# Design review: a nanobody against a Streptomycetaceae anti-sigma factor antagonist

The target was an anti-sigma factor antagonist from Streptomycetaceae, or possibly one domain of it.

Target sequence: MTDDVRLSVGETSGPLAVARLDGELDMMSAPEVYVRATELLESHPHLVLDLSGVTFCDSTGFNVLLRLRRRVLEAEGWLALAAPPPKVGQLLALTGTEDVFAVYDSPAAAVAAHPGDDAGTTAAPRDTGRP

Starting nanobody, numbered sequentially along the chain: ELQLVESGGGLVQAGGSLTVSCAASGRTFSIDPLGWSRQAPGKERELVAGIYLNGVAAYADSVKGRFTISRDNAKNTLYLQMNSLKPEDTAMYYCAAEGIDILLLRIDPDGDYWGQGTQVTVSG

A model of the two together, with the target as the first chain:
Amino acid sequence: MTDDVRLSVGETSGPLAVARLDGELDMMSAPEVYVRATELLESHPHLVLDLSGVTFCDSTGFNVLLRLRRRVLEAEGWLALAAPPPKVGQLLALTGTEDVFAVYDSPAAAVAAHPGDDAGTTAAPRDTGRP
Amino acid sequence: ELQLVESGGGLVQAGGSLTVSCAASGRTFSIDPLGWSRQAPGKERELVAGIYLNGVAAYADSVKGRFTISRDNAKNTLYLQMNSLKPEDTAMYYCAAEGIDILLLRIDPDGDYWGQGTQVTVSG
């Protein structure tokens, strides 16, 4: 059964995948988005998630991003959010997580910023780029 | 992985106060939204309070003004201070670190980070 939410895989480059989320990220769509994204992480632990196509986001949908970040960190990967719409930006601010996520204006900017195989440890420099 | 242990439950008279706590091990709470749910006999589990990393909290109408949720990220501990307790607050209380929607006060059916619970019984 097809819903309005879609996670589409775009370019990949080794451990890095760029994926775009289209539609409403909410209680109804969040489980499928999470499953699809975690399946992608099995082969691409570095993920740029393009949010430019998100038309609605509630707190349940936003929690998917928090859960994905945890899964990415467990895989010693990297998660970037690209082009979040204003509602996602508001949720980042409300929850106090705006400095926790790597956020970029576009997927291209996120890909250009991708630091390689240890980006998940960038909260504090540890011999520059080591996990 | 993440392990949650609730404590502090017990028997208290109506109008009394009690604090329950939840300790985490395996990993830190750090960025997770956290919450307390409860389940009374014959009822579905309900989220009664939640708190974000920055301390912004939400409460179910049934406990608003009487319960206070707080978190100590350095100690990896979540608290629920319960004042003016009523017999209808009698329930098993569970903490959660994933699978909750704090703003809608809902439990995500795909969530799986719950402890064993601590019993709170309010008499009188």

The structures and binding effects described here may be plausible, but all were computed and none was measured.

## 1. I100F

Computed binding went up with I100F in CDR3, and the mutation was carried forward. The backbone of Ile100 had formed a hydrogen bond with target Asn63, whereas Phe100 only grazed that residue. A salt bridge appeared between binder Asp32 and target Arg70, so the benefit may have been indirect; the ring's own contacts did not explain it.

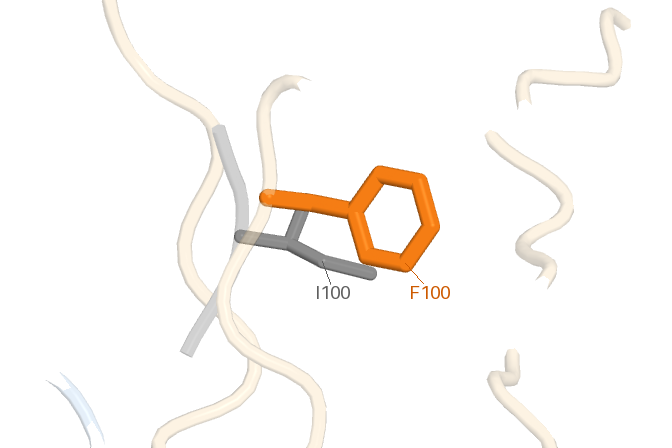
I100F, with the old side chain gray and the new one orange; target residues, blue in other close-ups, are too distant to appear. Only one of the repeated predictions is pictured each time, with dashes for its possible hydrogen bonds; the discussion ignores those that don't recur across predictions.

## 2. L103V

L103V, also in CDR3, sent computed binding down and was dropped. Leu103 had rested against target Ser59 and Leu94, but the shorter valine reached only Ser59. Losing the hydrophobic contact with Leu94 probably outweighed the contacts that binder Tyr113 gained with target Arg70 and Glu74.

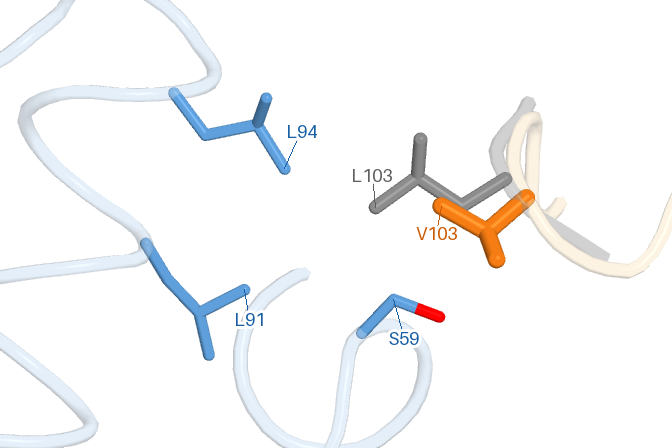
L103V beside target Ser59, Leu91 and Leu94.

## 3. I31R

With I31R in CDR1, computed binding stayed about level, and isoleucine was retained. Ile31 had lain against target Arg69 and Val100, while arginine kept only Val100. Binder Glu98 gained packing against target Arg70 and a salt bridge to Arg71, which may have offset the loss.

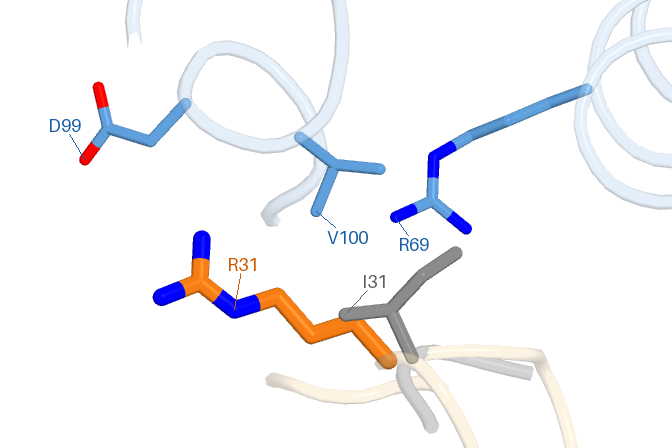
I31R with target Arg69, Asp99 and Val100.

## 4. Y52W

Computed binding fell sharply for the CDR2 mutation Y52W, which was discarded. Tyr52 had sat against target Thr95, and with tryptophan the nanobody could not be placed reliably. The larger ring may not have fitted there.

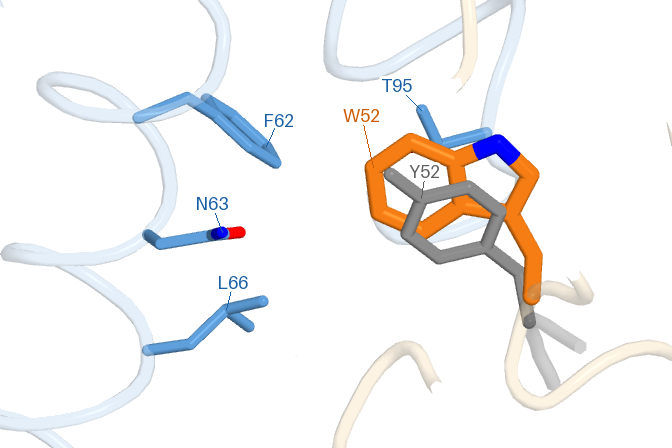
Y52W among target Phe62, Asn63, Leu66 and Thr95.

## 5. L104Y

The candidate carrying L104Y in CDR3 went down in computed binding and was set aside. Leu104 had only brushed target Ser59 and Thr60, and tyrosine made similarly faint contact with target Asp58. These marginal contacts left the decline unexplained.

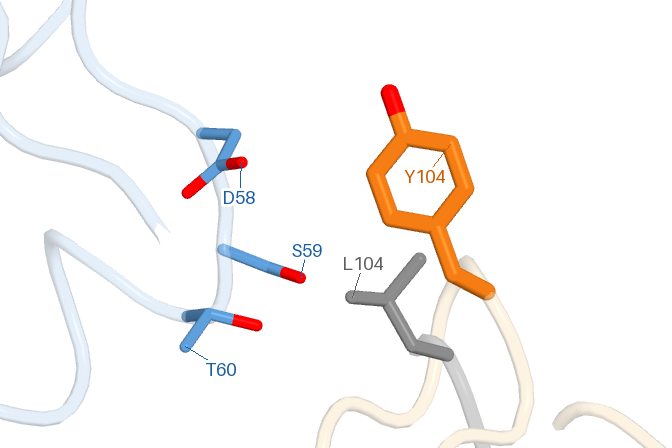
L104Y near target Asp58, Ser59 and Thr60.

## 6. Y52F and L104V

Pairing Y52F with L104V drove computed binding far down, and neither was kept. Tyr52 had contacted target Thr95 and Leu104 had skimmed Ser59 and Thr60, but this candidate gave no dependable pose for comparison. Together with Y52W, the result suggested that position 52 needed tyrosine's size and hydroxyl, although L104V could also have been responsible.

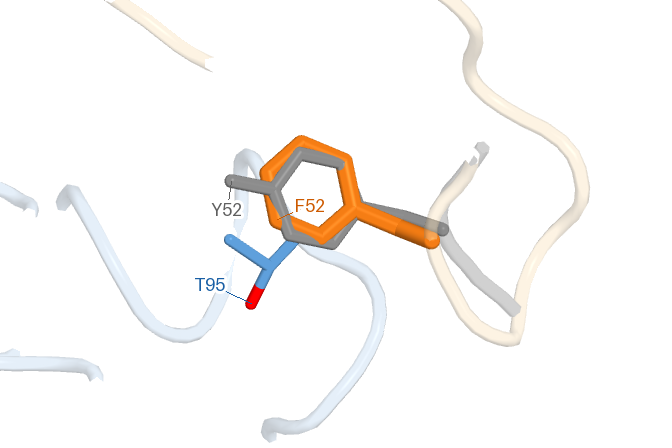
Y52F beside target Thr95.

## 7. P33M and E98D

With P33M in CDR1 and E98D in CDR3, computed binding went up by a large margin, and both entered the best design so far. Pro33 had touched target Leu66, whereas methionine lay against Asn63. Glu98 had formed a salt bridge with target Arg70; the shorter aspartate bridged both Arg67 and Arg70 and rested against Arg67.

CDR1 also changed partners. Binder Phe29 gained target Arg70 and Leu73, binder Asp32 gained Leu66, and binder Ile31 left Arg69 and Val100. Binder Arg27 no longer sat near the like charge of target Arg70. Better charge pairing and a loop freed from proline were both plausible causes, but neither mutation was tested alone.

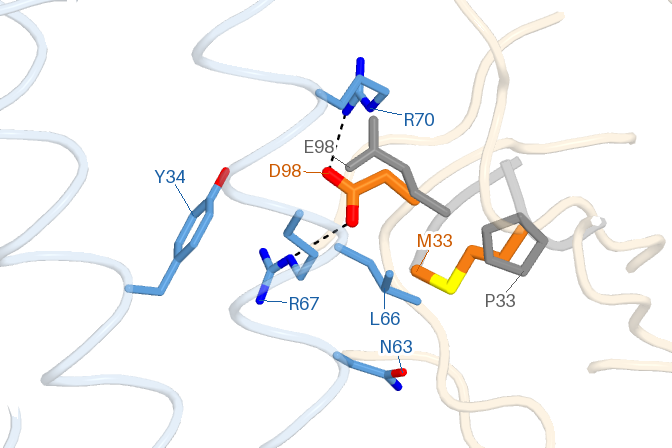
P33M and E98D with target Asn63, Leu66, Arg67 and Arg70.

## 8. D32N

D32N in CDR1 brought computed binding steeply down and was rejected. Asp32 had nestled against target Leu66, Arg69 and Thr97, forming a salt bridge with Arg69. Asparagine merely grazed Arg70, and the pose shifted, moving the hydrogen bond of binder Asn54 from the backbone of target Leu94 to that of Gly96. Because aspartate and asparagine are similar in size, the lost charge was the likely cause.

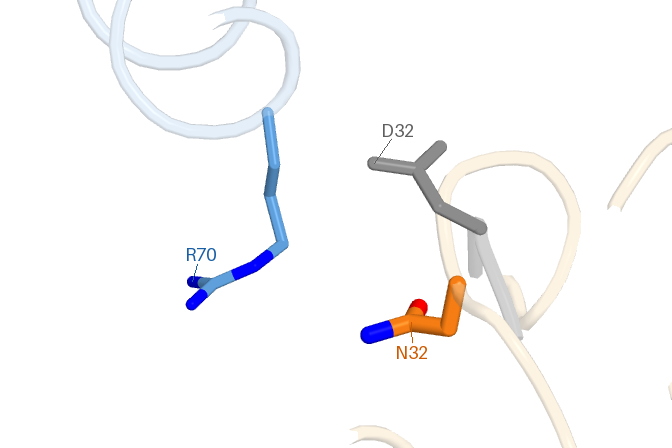
D32N near target Arg70, with the old binder laid onto the new pose.

## 9. L53I

Computed binding rose with L53I in CDR2, making this candidate the best design so far. Leu53 had made only glancing contact with target Thr95, Gly96 and Val100, while isoleucine settled against Gly96. Branching closer to the backbone may have suited the surface left open by this loop glycine.

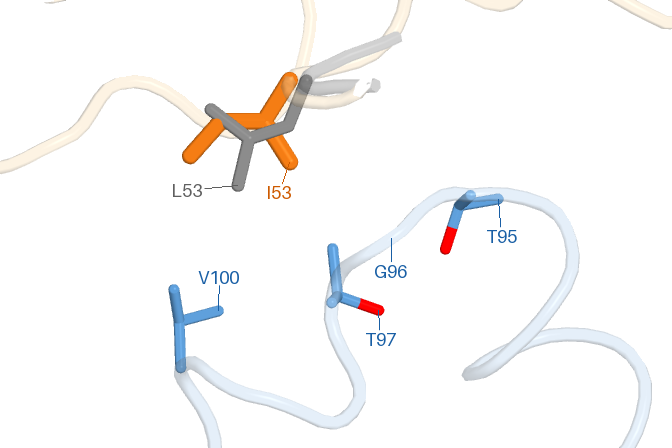
L53I with target Thr95, Gly96, Thr97 and Val100.

## 10. D98F

A large drop in computed binding followed D98F, so aspartate stayed. Phenylalanine lay against target Arg70 but could not replace the salt bridges to Arg67 and Arg70, and the backbone of binder Ala97 lost its hydrogen bond to Arg70. New contacts elsewhere, including binder Met33 with target Leu66, apparently did not compensate.

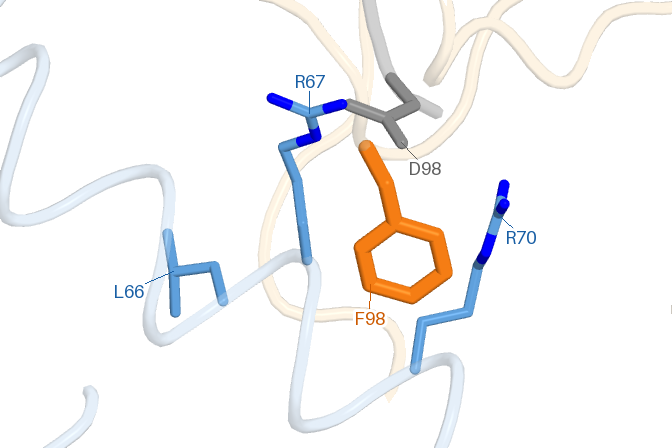
D98F beside target Leu66, Arg67 and Arg70.

## 11. D32Y and D98Y

When D32Y and D98Y were combined, computed binding went far down, and both were discarded. The aspartates had paired with target Arg67, Arg69 and Arg70, and with tyrosines no trustworthy pose emerged. Removing the negative charge facing these arginines was a likely cause, though each mutation's share was unknown.

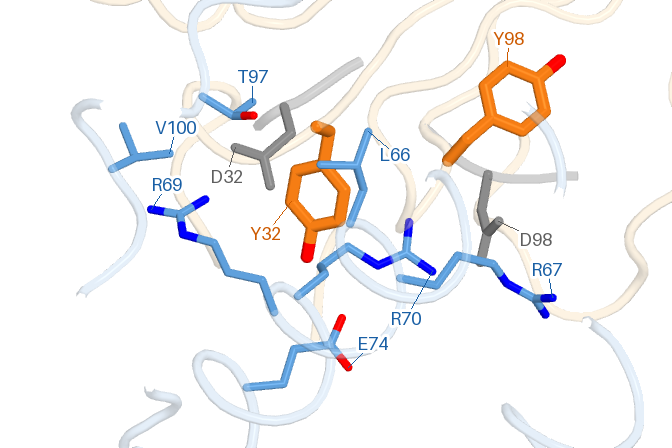
D32Y and D98Y laid onto the earlier design's pose, near target Arg67, Arg69 and Arg70.

## 12. S30I

S30I in CDR1 left computed binding essentially unchanged and was not adopted. Serine's hydrogen bond to target Arg69 gave way to a faint touch from isoleucine. In CDR2, binder Tyr52, Ile53 and Val56 gained packing while Asn54 lost its contacts with target Leu94 and Thr95. The serine's hydrogen bond thus appeared dispensable, or at least replaceable.

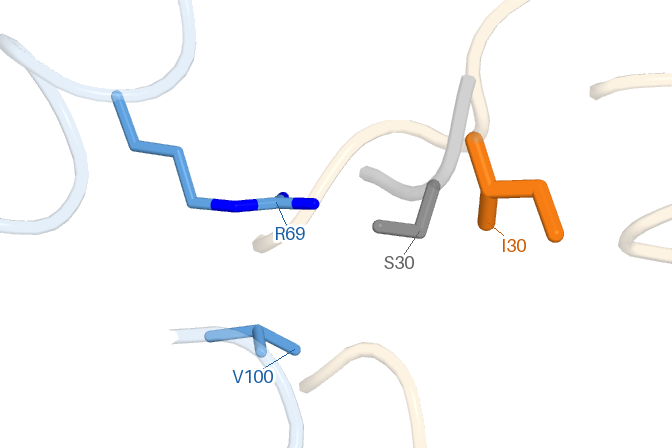
S30I near target Arg69 and Val100.

## 13. D32N and A58F

Computed binding dropped heavily when D32N was joined by A58F in CDR2, and neither went forward. Asn32 formed hydrogen bonds with target Arg69 and the backbone of Leu66, but the salt bridge was gone. Binder Ala58 had had no consistent partner, and phenylalanine scarcely reached target Leu94. Given its effect alone, D32N probably accounted for much of the fall.

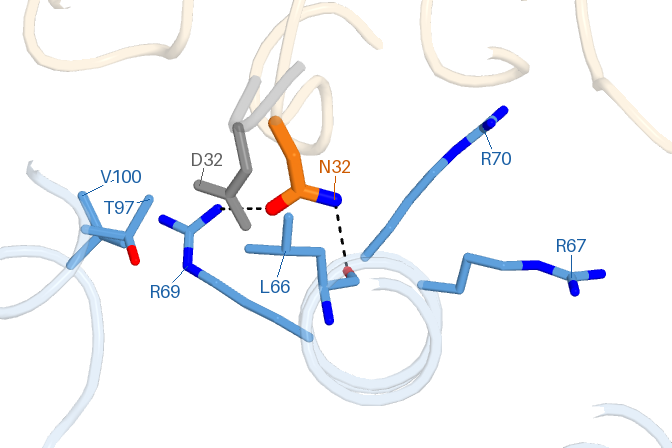
D32N among target Leu66, Arg69, Arg70 and Thr97.

## 14. D32N and I53V

The candidate with D32N and I53V went far down in computed binding and was abandoned. Asn32 stayed against target Leu66 but lost Arg69 and Thr97, while the smaller Val53 loosened the contact with Gly96. A new salt bridge from binder Asp112 to target Arg70 did not rescue the candidate. The missing charge at position 32 was again the main suspect, though valine may have contributed.

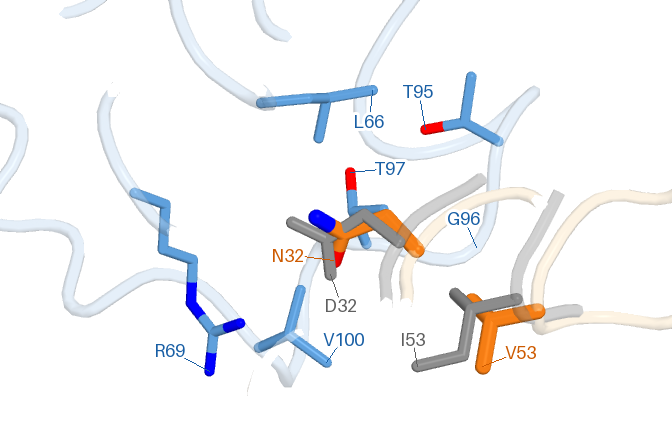
D32N and I53V with target Leu66, Arg69, Thr95 and Gly96.

## 15. V56L

Computed binding held roughly steady with V56L in CDR2, so valine remained. Leucine reached far enough to rest against target Leu94, which valine had only brushed. The added hydrophobic contact brought no clear predicted benefit.

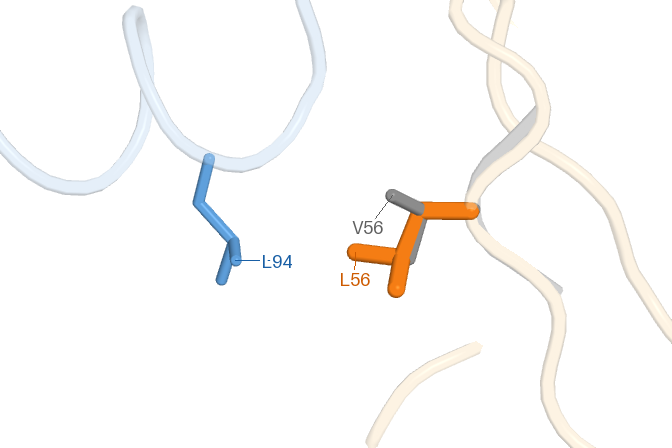
V56L beside target Leu94.

## 16. D98A

D98A pushed computed binding sharply down and was not kept. Alanine had neither the charge nor the reach to replace aspartate's salt bridges with target Arg67 and Arg70. That loss may explain why the complex could not be modelled with confidence.

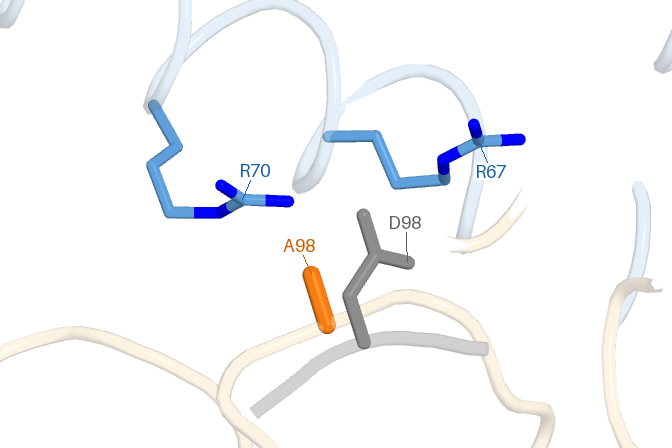
D98A with target Arg67 and Arg70.

## 17. D98N

With D98N, computed binding went down steeply, leaving the best design so far unchanged. Asparagine touched target Arg70 but lacked the salt bridges to Arg67 and Arg70. Binder Asp32 picked up a salt bridge to Arg70 while losing its packing against target Arg69 and Thr97. Since asparagine nearly preserves aspartate's shape, the result pointed to charge as the requirement at position 98.

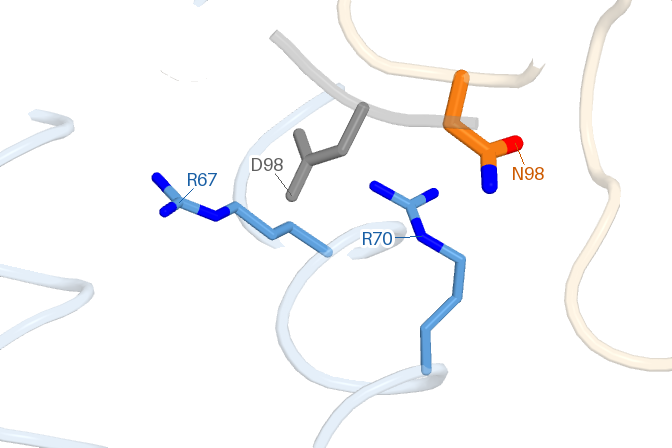
D98N with target Arg67 and Arg70.

## The best design

Candidate 9, carrying P33M, L53I, E98D and I100F, was the best overall. Its computed binding was far above that of the start, and its interface was confidently predicted.

Final sequence: ELQLVESGGGLVQAGGSLTVSCAASGRTFSIDMLGWSRQAPGKERELVAGIYINGVAAYADSVKGRFTISRDNAKNTLYLQMNSLKPEDTAMYYCAADGFDILLLRIDPDGDYWGQGTQVTVSG

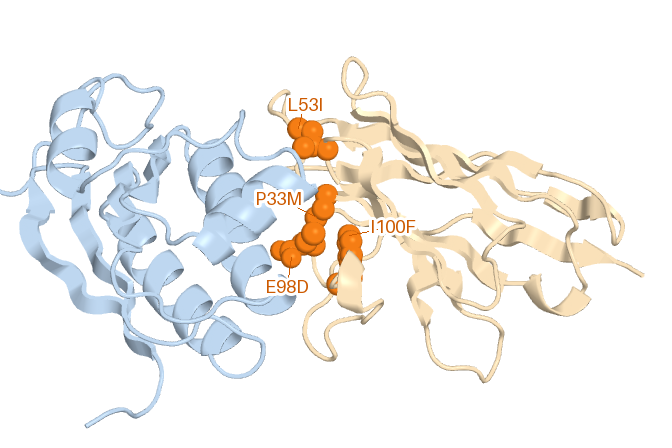
The final complex, with the target pale blue, the binder pale orange and side chains that differ from the start as orange spheres.

## What this target wants from a binder

Above all, the predictions favored negative charge against the target's helical arginines: binder Asp32 facing Arg69, and binder Asp98 facing Arg67 and Arg70. Around these, binder Phe29 lay against target Arg70, Leu73 and Glu74, and binder Met33 against Asn63, although methionine's separate contribution was unknown.

Along target Leu94 to Gly96, the predictions favored closely fitting binder side chains: tyrosine at 52, isoleucine at 53 and leucine at 103. Phenylalanine was preferred at binder position 100, whose backbone bonded to target Asn63 in the final model. Binder Asn54 donated a hydrogen bond to the backbone of target Leu94, and binder Asp101 bonded to target Ser59 and Thr60, but neither was varied. Binder positions 30, 31 and 56 tolerated the substitutions tried without gaining from them.

The predictions argued against tryptophan at 52, valine at 103 and tyrosine at 104. Most consistently, they argued against neutralizing Asp32 or Asp98, even with a residue as similar as asparagine.